# Nanobody substitutions against a Prochlorococcus peptidylprolyl isomerase

Target, a peptidylprolyl isomerase from Prochlorococcus: MTKAGLKVKINALPDNHISIELEVPAARCKSSYDAALSRLGSAIRLPGFRPGKIPKQVIIQQIGIARIKAAALEKLIDMTWKEAIVQESIEPISEAQLKEELQTLVDRFSPDRSVTFTLEAEVAAANKQEEE

Starting nanobody, numbered sequentially along the chain: EVQLVESGGGLVQPGGSLRLSCAASGYLANFTGQGWYRQAPGKGREFVAAIHFVEGTKYADSVKGRFTISRDNSKNTVYLQMNSLRAEDTAVYYCAATTLFSKDHIYWGQGTQVTVSS

In silico complex, binder last:
């Protein structure tokens, strides 16, 4: 089941661990990229430009695409993990572990395409007998 | 679970050098920042240097030009090269790390003593 376009695929693993594959749609990737560009750009001070009046293309030149993608992806992974655990009623008892290398994800990330990544976490013992 | 272990501290004369190491356990991909703080007797912890996934490398003004932070991706280890040491650099140096999902929580090592004295 998905919420706001987030597709989630869960697999049980040994020792009360789960594997959660998240596919984040392009629209959310773009929103996160634009937010990161805005956040990073608000800190830039350049001669010849008033603060807050720096053209987007100049901001990108100063920061670099890779850093914008990294900032966008960092927030996106955190936000979608939090959404997924609520959506799927997961009770993590460990910090989630990203299966992919962060730099590899940054290299693949695009505001114009979906991104897929996998997280692993230890979960509370599945004592949800009330549903049956 | 993230565990950080520092090494490389010791006693050194003013003007000398030391190289601190911090070995980190856990998935390397989850670390968003790794760095060093220090605490002198009777003082709070202060920032020294860090490498951050997004923000890059940062140094406290008091150590710029003298200290260099670096990271060995293959060994899950961060280093602090400390040159031109001064008496005021005397402190316990703590390795610190942040991860994707605990940005507000800093994982700390146990600390390594650096003493700069003639």
């Amino acid at each position: 089941m998905t919420k706001a376009g987030l597709k989630v695929k869960i697999n049980a693993l040994p020792d009360n661990h789960i594997s959660i594959e998240l596919e984040v749609p392009a629209a959310r990737c773009k929103s996160s990229y634009d937010a990161a560009l805005s956040r990073l750009g608000s800190a830039i001070r350049l001669p010849g430009f008033r603060p807050g009046k720096i053209p987007k293309q100049v901001i990108i030149q100063q920061i670099g695409i890779a850093r914008i993608k990294a900032a966008a992806l960092e927030k996106l992974i955190d936000m979608t993990w939090k959404e997924a655990i609520v959506q799927e009623s997961i009770e993590p008892i460990s910090e989630a572990q990203l299966k992919e290398e962060l730099q590899t994800l940054v290299d693949r990330f695009s505001p114009d395409r979906s991104v897929t990544f996998t997280l692993e976490a230890e979960v509370a013992a599945a004592n949800k007998q009330e549903e049956e | 679970e993230v565990q950080l272990v520092e090494s490389g501290g010791g006693l050194v004369q003013p003007g000398g050098s030391l190289r601190l190491s911090c070995a980190a356990s856990g998935y390397l991909a989850n670390f968003t920042g790794q760095g060093w703080y220090r605490q002198a007797p009777g003082k709070g912890r202060e920032f020294v240097a860090a490498i951050h996934f997004v923000e890059g490398t940062k140094y406290a003004d008091s150590v710029k030009g003298r200290f260099t932070i670096s990271r060995d991706n293959s060994k899950n280890t961060v280093y602090l090269q400390m040159n031109s040491l001064r008496a005021e650099d005397t402190a316990v140096y703590y390795c610190a790390a942040t991860t994707l999902f605990s940005k507000d929580h800093i994982y700390w090592g146990q600390g390594t003593q650096v003493t700069v004295s003639s």

All structures and binding outcomes here are computed predictions, not measurements.

## E55S/Y107T

The first step, E55S/Y107T, is predicted to destabilize the complex severely, so the starting design stays. Originally, binder E55 in CDR2 only grazes target R67, while binder Y107 in CDR3 hydrogen-bonds to target E95. Threonine may be too short to keep that bond, but the variant cannot be placed reliably, and either substitution could be responsible.

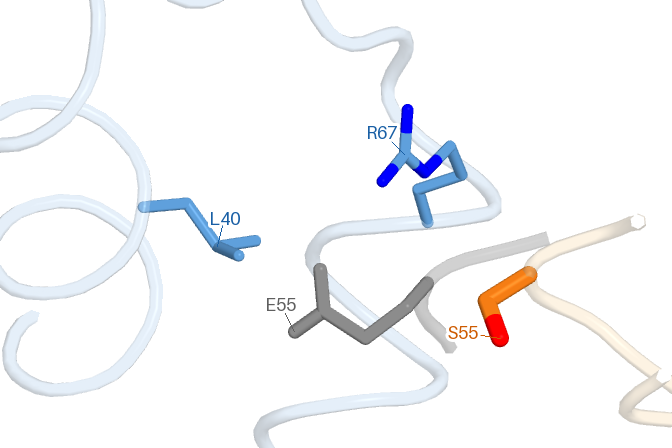
E55S overlaid on the earlier pose, with the old side chain gray, the new one orange and target L40 and R67 blue. Each close-up shows one of several predicted models, with close polar atoms joined by dashes; the text goes by what most predictions agree on, which may be fewer bonds.

## N30Y/E55Q

N30Y/E55Q brings a large predicted loss and is dropped. Binder N30 in CDR1 normally hydrogen-bonds to the backbone of target L98, a job that a bulky tyrosine may do poorly. Glutamine also removes the binder's negative charge near target R67. With no dependable model of this complex, the two effects cannot be separated.

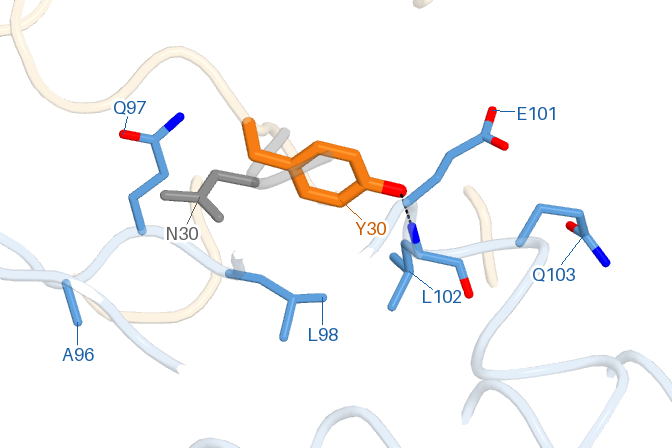
N30Y beside target A96, Q97, L98, E101, L102 and Q103.

## L100N

With L100N alone, predicted affinity is far lower, and leucine is retained. Binder L100 in CDR3 rests against target E74, I77 and L98. The variant finds no convincing binding position. Asparagine is similar in size but polar, which suggests that this patch needs a nonpolar partner.

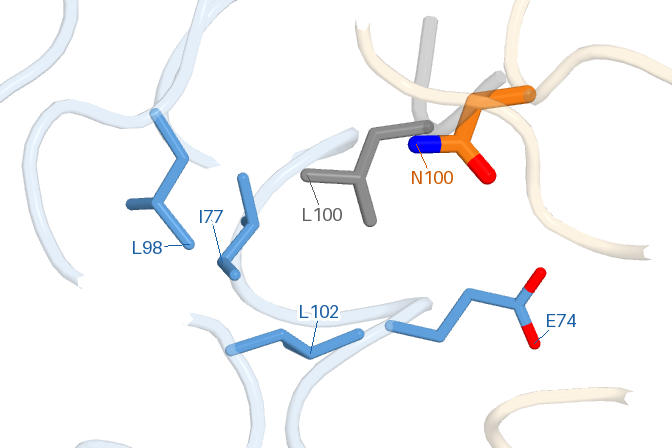
L100N among target E74, I77, L98 and L102.

## A29N

A29N is predicted to improve binding and becomes the best design so far. Where the CDR1 alanine simply touches target E101, asparagine hydrogen-bonds to the backbone of target L98, K99 and E100 and lies against L98 and E100. Its amide can both donate and accept hydrogen bonds, which probably suits this loop's accessible backbone. Target E95 also gains a contact with binder Y27 and a hydrogen bond with binder N30.

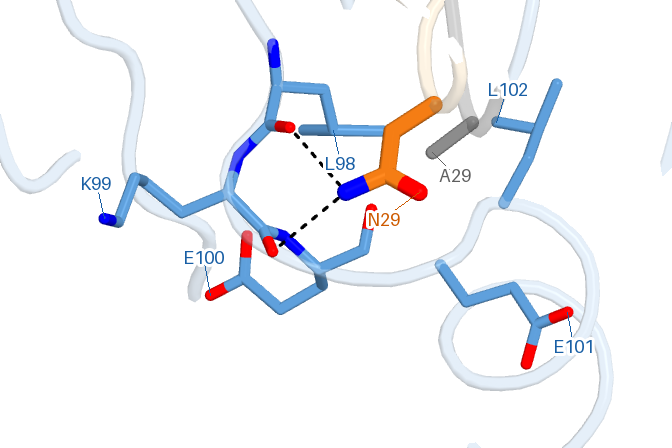
A29N alongside target L98, K99, E100, E101 and L102.

## T32I/L100V

Adding T32I/L100V gives a predicted gain, and both substitutions are carried forward. Binder V100 keeps leucine's contacts with target E74 and I77 but no longer reaches target L98 or L102. Binder I32, like the threonine before it, only brushes target E74 and L102, and binder F53 loses contact with target E74. These contacts do not explain the gain, though they suggest that a smaller hydrophobic residue suffices at binder position 100.

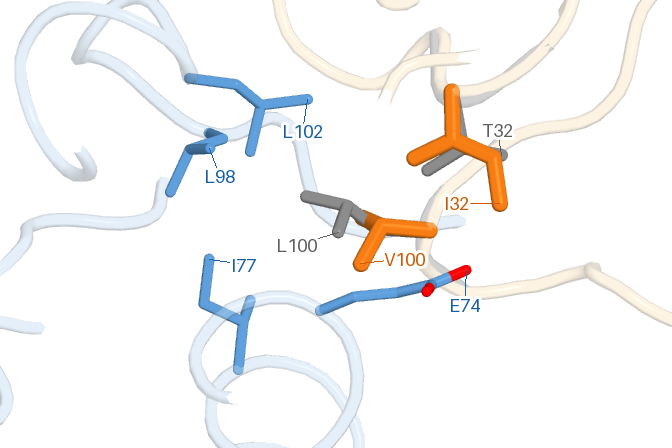
T32I/L100V with target E74, I77, L98 and L102.

## F101L/Y107L

F101L/Y107L is less likely to bind, by the model, than the best design so far, and is set aside. Binder F101 spans target I77, D78, W81, E95, A96 and L119; leucine misses E95 and L119. Binder L107 lacks the hydroxyl to bond with target E95.

In the binder's CDR1, Y27 and N30 release target E95, and N29 loses its bond to the backbone of target E100. New packing by binder N30 and I32 apparently fails to compensate. Either substitution may contribute.

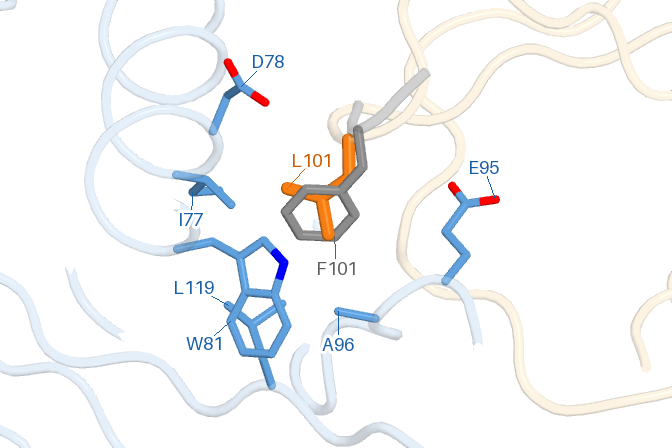
F101L against target I77, D78, W81, E95, A96 and L119.

## N30Y

On its own, N30Y is predicted to impair binding sharply, so asparagine stays. In the best design so far, binder N30 hydrogen-bonds to target E95 and to the backbone of target A96 and L98. The tyrosine variant yields no trustworthy complex, plausibly because its ring cannot fit where the small amide sits. This substitution may therefore be enough to account for the earlier N30Y/E55Q loss.

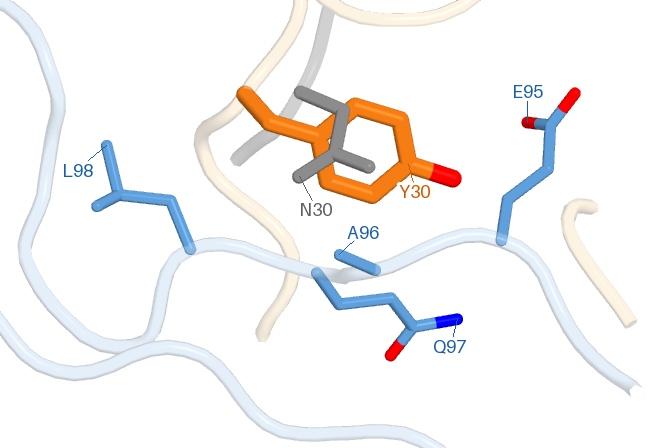
N30Y near target E95, A96, Q97 and L98.

## Y27R/N30D

Y27R/N30D leaves predicted affinity about the same and is not adopted. Binder R27 trades tyrosine's contact with target E95 for packing against target Q97 and a hydrogen bond to the backbone of target A96. Binder D30 keeps the bond to the target's L98 backbone but gives up those to E95 and A96.

Meanwhile, binder N29 loses its hold on target L98 and K99, and binder I32 settles against target E74 and L102. Gains and losses seem to cancel, with asparagine-sized aspartate tolerated, at least alongside R27.

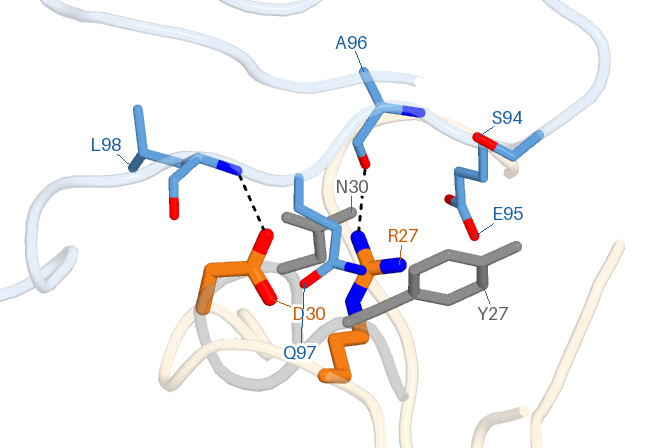
Y27R/N30D along target S94, E95, A96, Q97 and L98.

## H52L/V100G

A large predicted loss follows H52L/V100G, and neither substitution is kept. Binder L52 loses histidine's faint contact with target E74. Binder G100 has no side chain to cover target E74 and I77, and its backbone bonds to target E95 instead.

The nanobody shifts: its N29 leaves target L98, its Y27 bonds to target E120, and its N30 bonds to the backbone of target E100 and L102. Removing a hydrophobic anchor is a plausible cause, although H52L may share the blame.

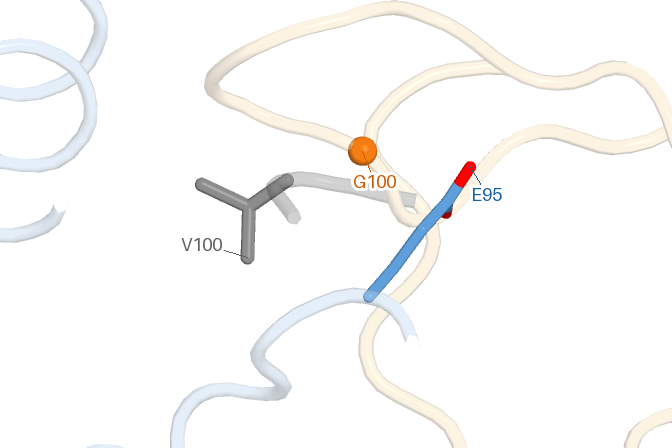
V100G and target E95, with the old binder overlaid on the new pose.

## F31I/F53Y

F31I/F53Y is predicted to stabilize the complex and becomes the best design so far. Binder Y53 stays against target L102 but exchanges target A70 and V106 for Q103, whose polar side chain may suit a hydroxyl-bearing ring. Binder residue 31 only skims target L102 before and after.

Binder I32 now packs against target E74 and L102, while binder S102 loses its hydrogen bond to target E95. A closer fit around target L102 could explain the gain, but neither substitution can claim it alone.

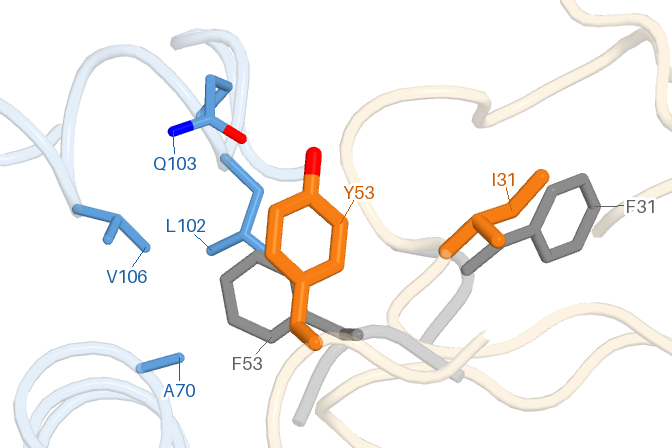
F31I/F53Y with target A70, L102, Q103 and V106.

## Y53D/T99Y

Predicted affinity is much lower with Y53D/T99Y, which is discarded. No reliable arrangement emerges for this variant, so the reasons are tentative. Aspartate replaces the binder's ring against target L102 and Q103 with a short, charged group. Tyrosine adds considerable bulk where binder T99 hydrogen-bonds to target E95. Either could disrupt the fit.

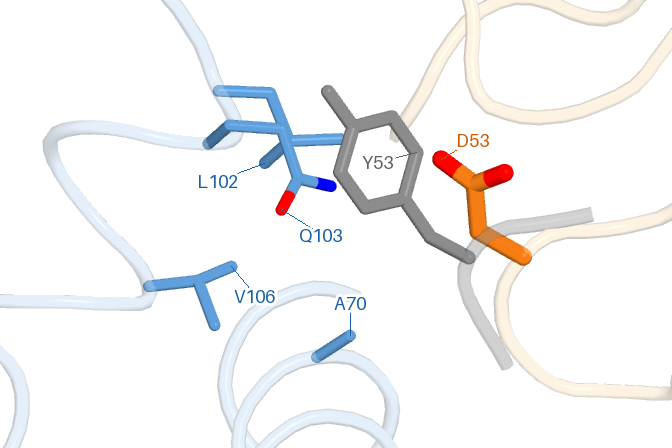
Y53D beside target A70, L102, Q103 and V106.

## I31E/V100A

By the model, I31E/V100A is far less likely to bind, and the best design so far stands. The variant's placement is uncertain. Glutamate at binder position 31 would put a charge near hydrophobic target L102, and alanine may be too small to replace binder V100 against target E74 and I77. The latter agrees with the glycine result, though neither truncation is tested alone.

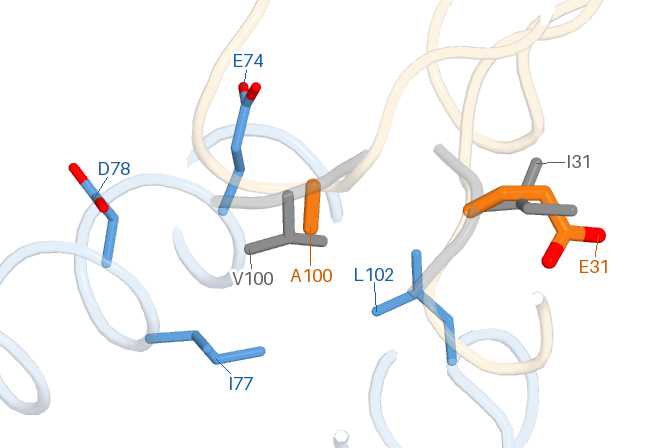
I31E/V100A overlaid on the earlier pose, with target E74, I77, D78 and L102.

## V54I/H105K

V54I/H105K makes essentially no difference to predicted binding and is not carried forward. Binder I54 keeps valine's backbone hydrogen bond to target R67 and its contacts with target A70 and A71, and also reaches target L40 and E74. Binder residue 105 makes no lasting contact as either histidine or lysine. Binder N30 loses its bond to target E95, so the extra packing may be offset or may simply be worth little.

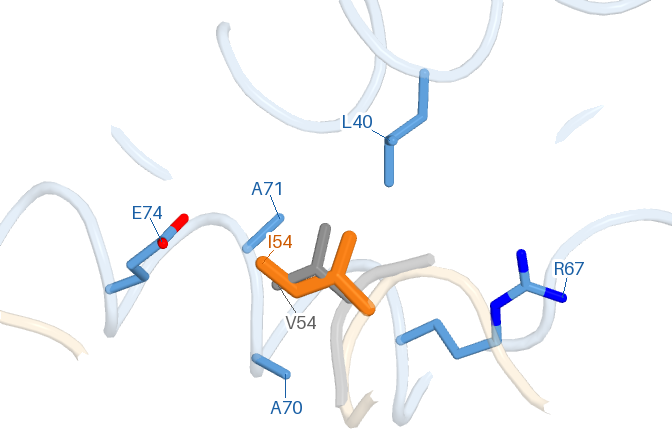
V54I among target L40, R67, A70, A71 and E74.

## T99R

T99R is predicted to impair binding, so threonine remains. Arginine turns this CDR3 position's hydrogen bond with target E95 into a salt bridge, and binder N30 gains contact with target Q97. However, binder Y107 loses its own bond to target E95. The long arginine may displace that neighbor, costing more than the charge pairing returns.

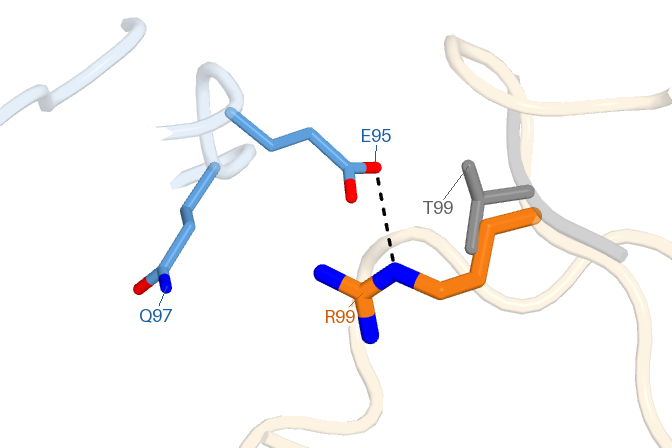
T99R next to target E95 and Q97.

## G56S/F101I

G56S/F101I produces a large predicted loss and is rejected. Binder S56 hydrogen-bonds to target R67, which glycine hardly reaches, but the backbone of binder E55 loses its bond to that arginine. Binder I101 touches only target W81, giving up phenylalanine's contacts with target I77, D78, E95, A96 and L119. The missing ring is the likelier cause, in keeping with F101L/Y107L, although this step does not isolate it.

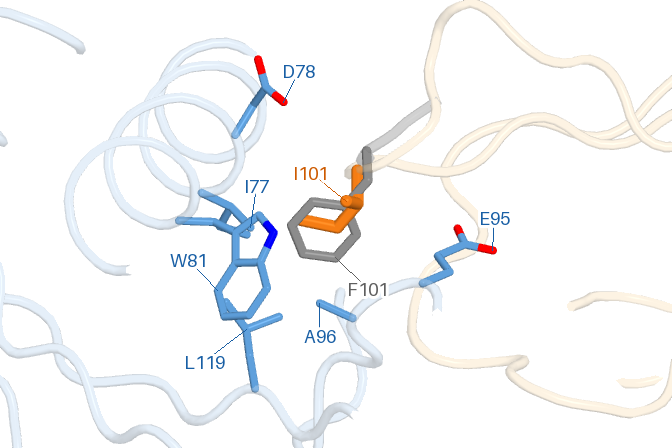
F101I with target I77, D78, W81, E95, A96 and L119.

## A29N/F31I/T32I/F53Y/L100V

The overall best design combines these five substitutions. Its interface is modelled with confidence, and its predicted affinity is far higher than that of the starting nanobody.

Final sequence: EVQLVESGGGLVQPGGSLRLSCAASGYLNNIIGQGWYRQAPGKGREFVAAIHYVEGTKYADSVKGRFTISRDNSKNTVYLQMNSLRAEDTAVYYCAATTVFSKDHIYWGQGTQVTVSS

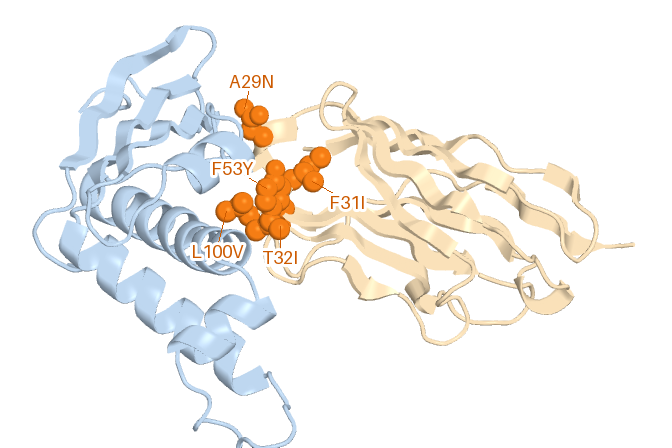
The whole final complex, with the target pale blue, the binder pale orange and side chains that differ from the start as orange spheres.

## What the predictions favor

Along the target loop from E95 to E101, the predictions favor small polar side chains that hydrogen-bond to the backbone. Asparagine at binder position 29 is the only substitution to give a predicted gain by itself. Binder position 30 suits asparagine and tolerates aspartate when paired with Y27R. Target E95 appears well served by the hydroxyls of binder T99 and Y107.

Against the target's helices, the predictions favor hydrophobic groups of the right size. These are valine or leucine at binder position 100, facing target E74 and I77, and phenylalanine at binder position 101, spanning target I77, W81 and L119. Binder Y53 and I32 cover target L102, while valine or isoleucine at binder position 54 covers target A70 and A71. Most of these preferences rest on paired substitutions and are less certain.

In the binder, single substitutions argue against tyrosine at 30, arginine at 99 and asparagine at 100. Paired ones caution against shrinking 100 below valine or removing the rings at 53, 101 and 107. An added contact or salt bridge is no assurance of a predicted gain, especially when a neighboring hydrogen bond is lost with it.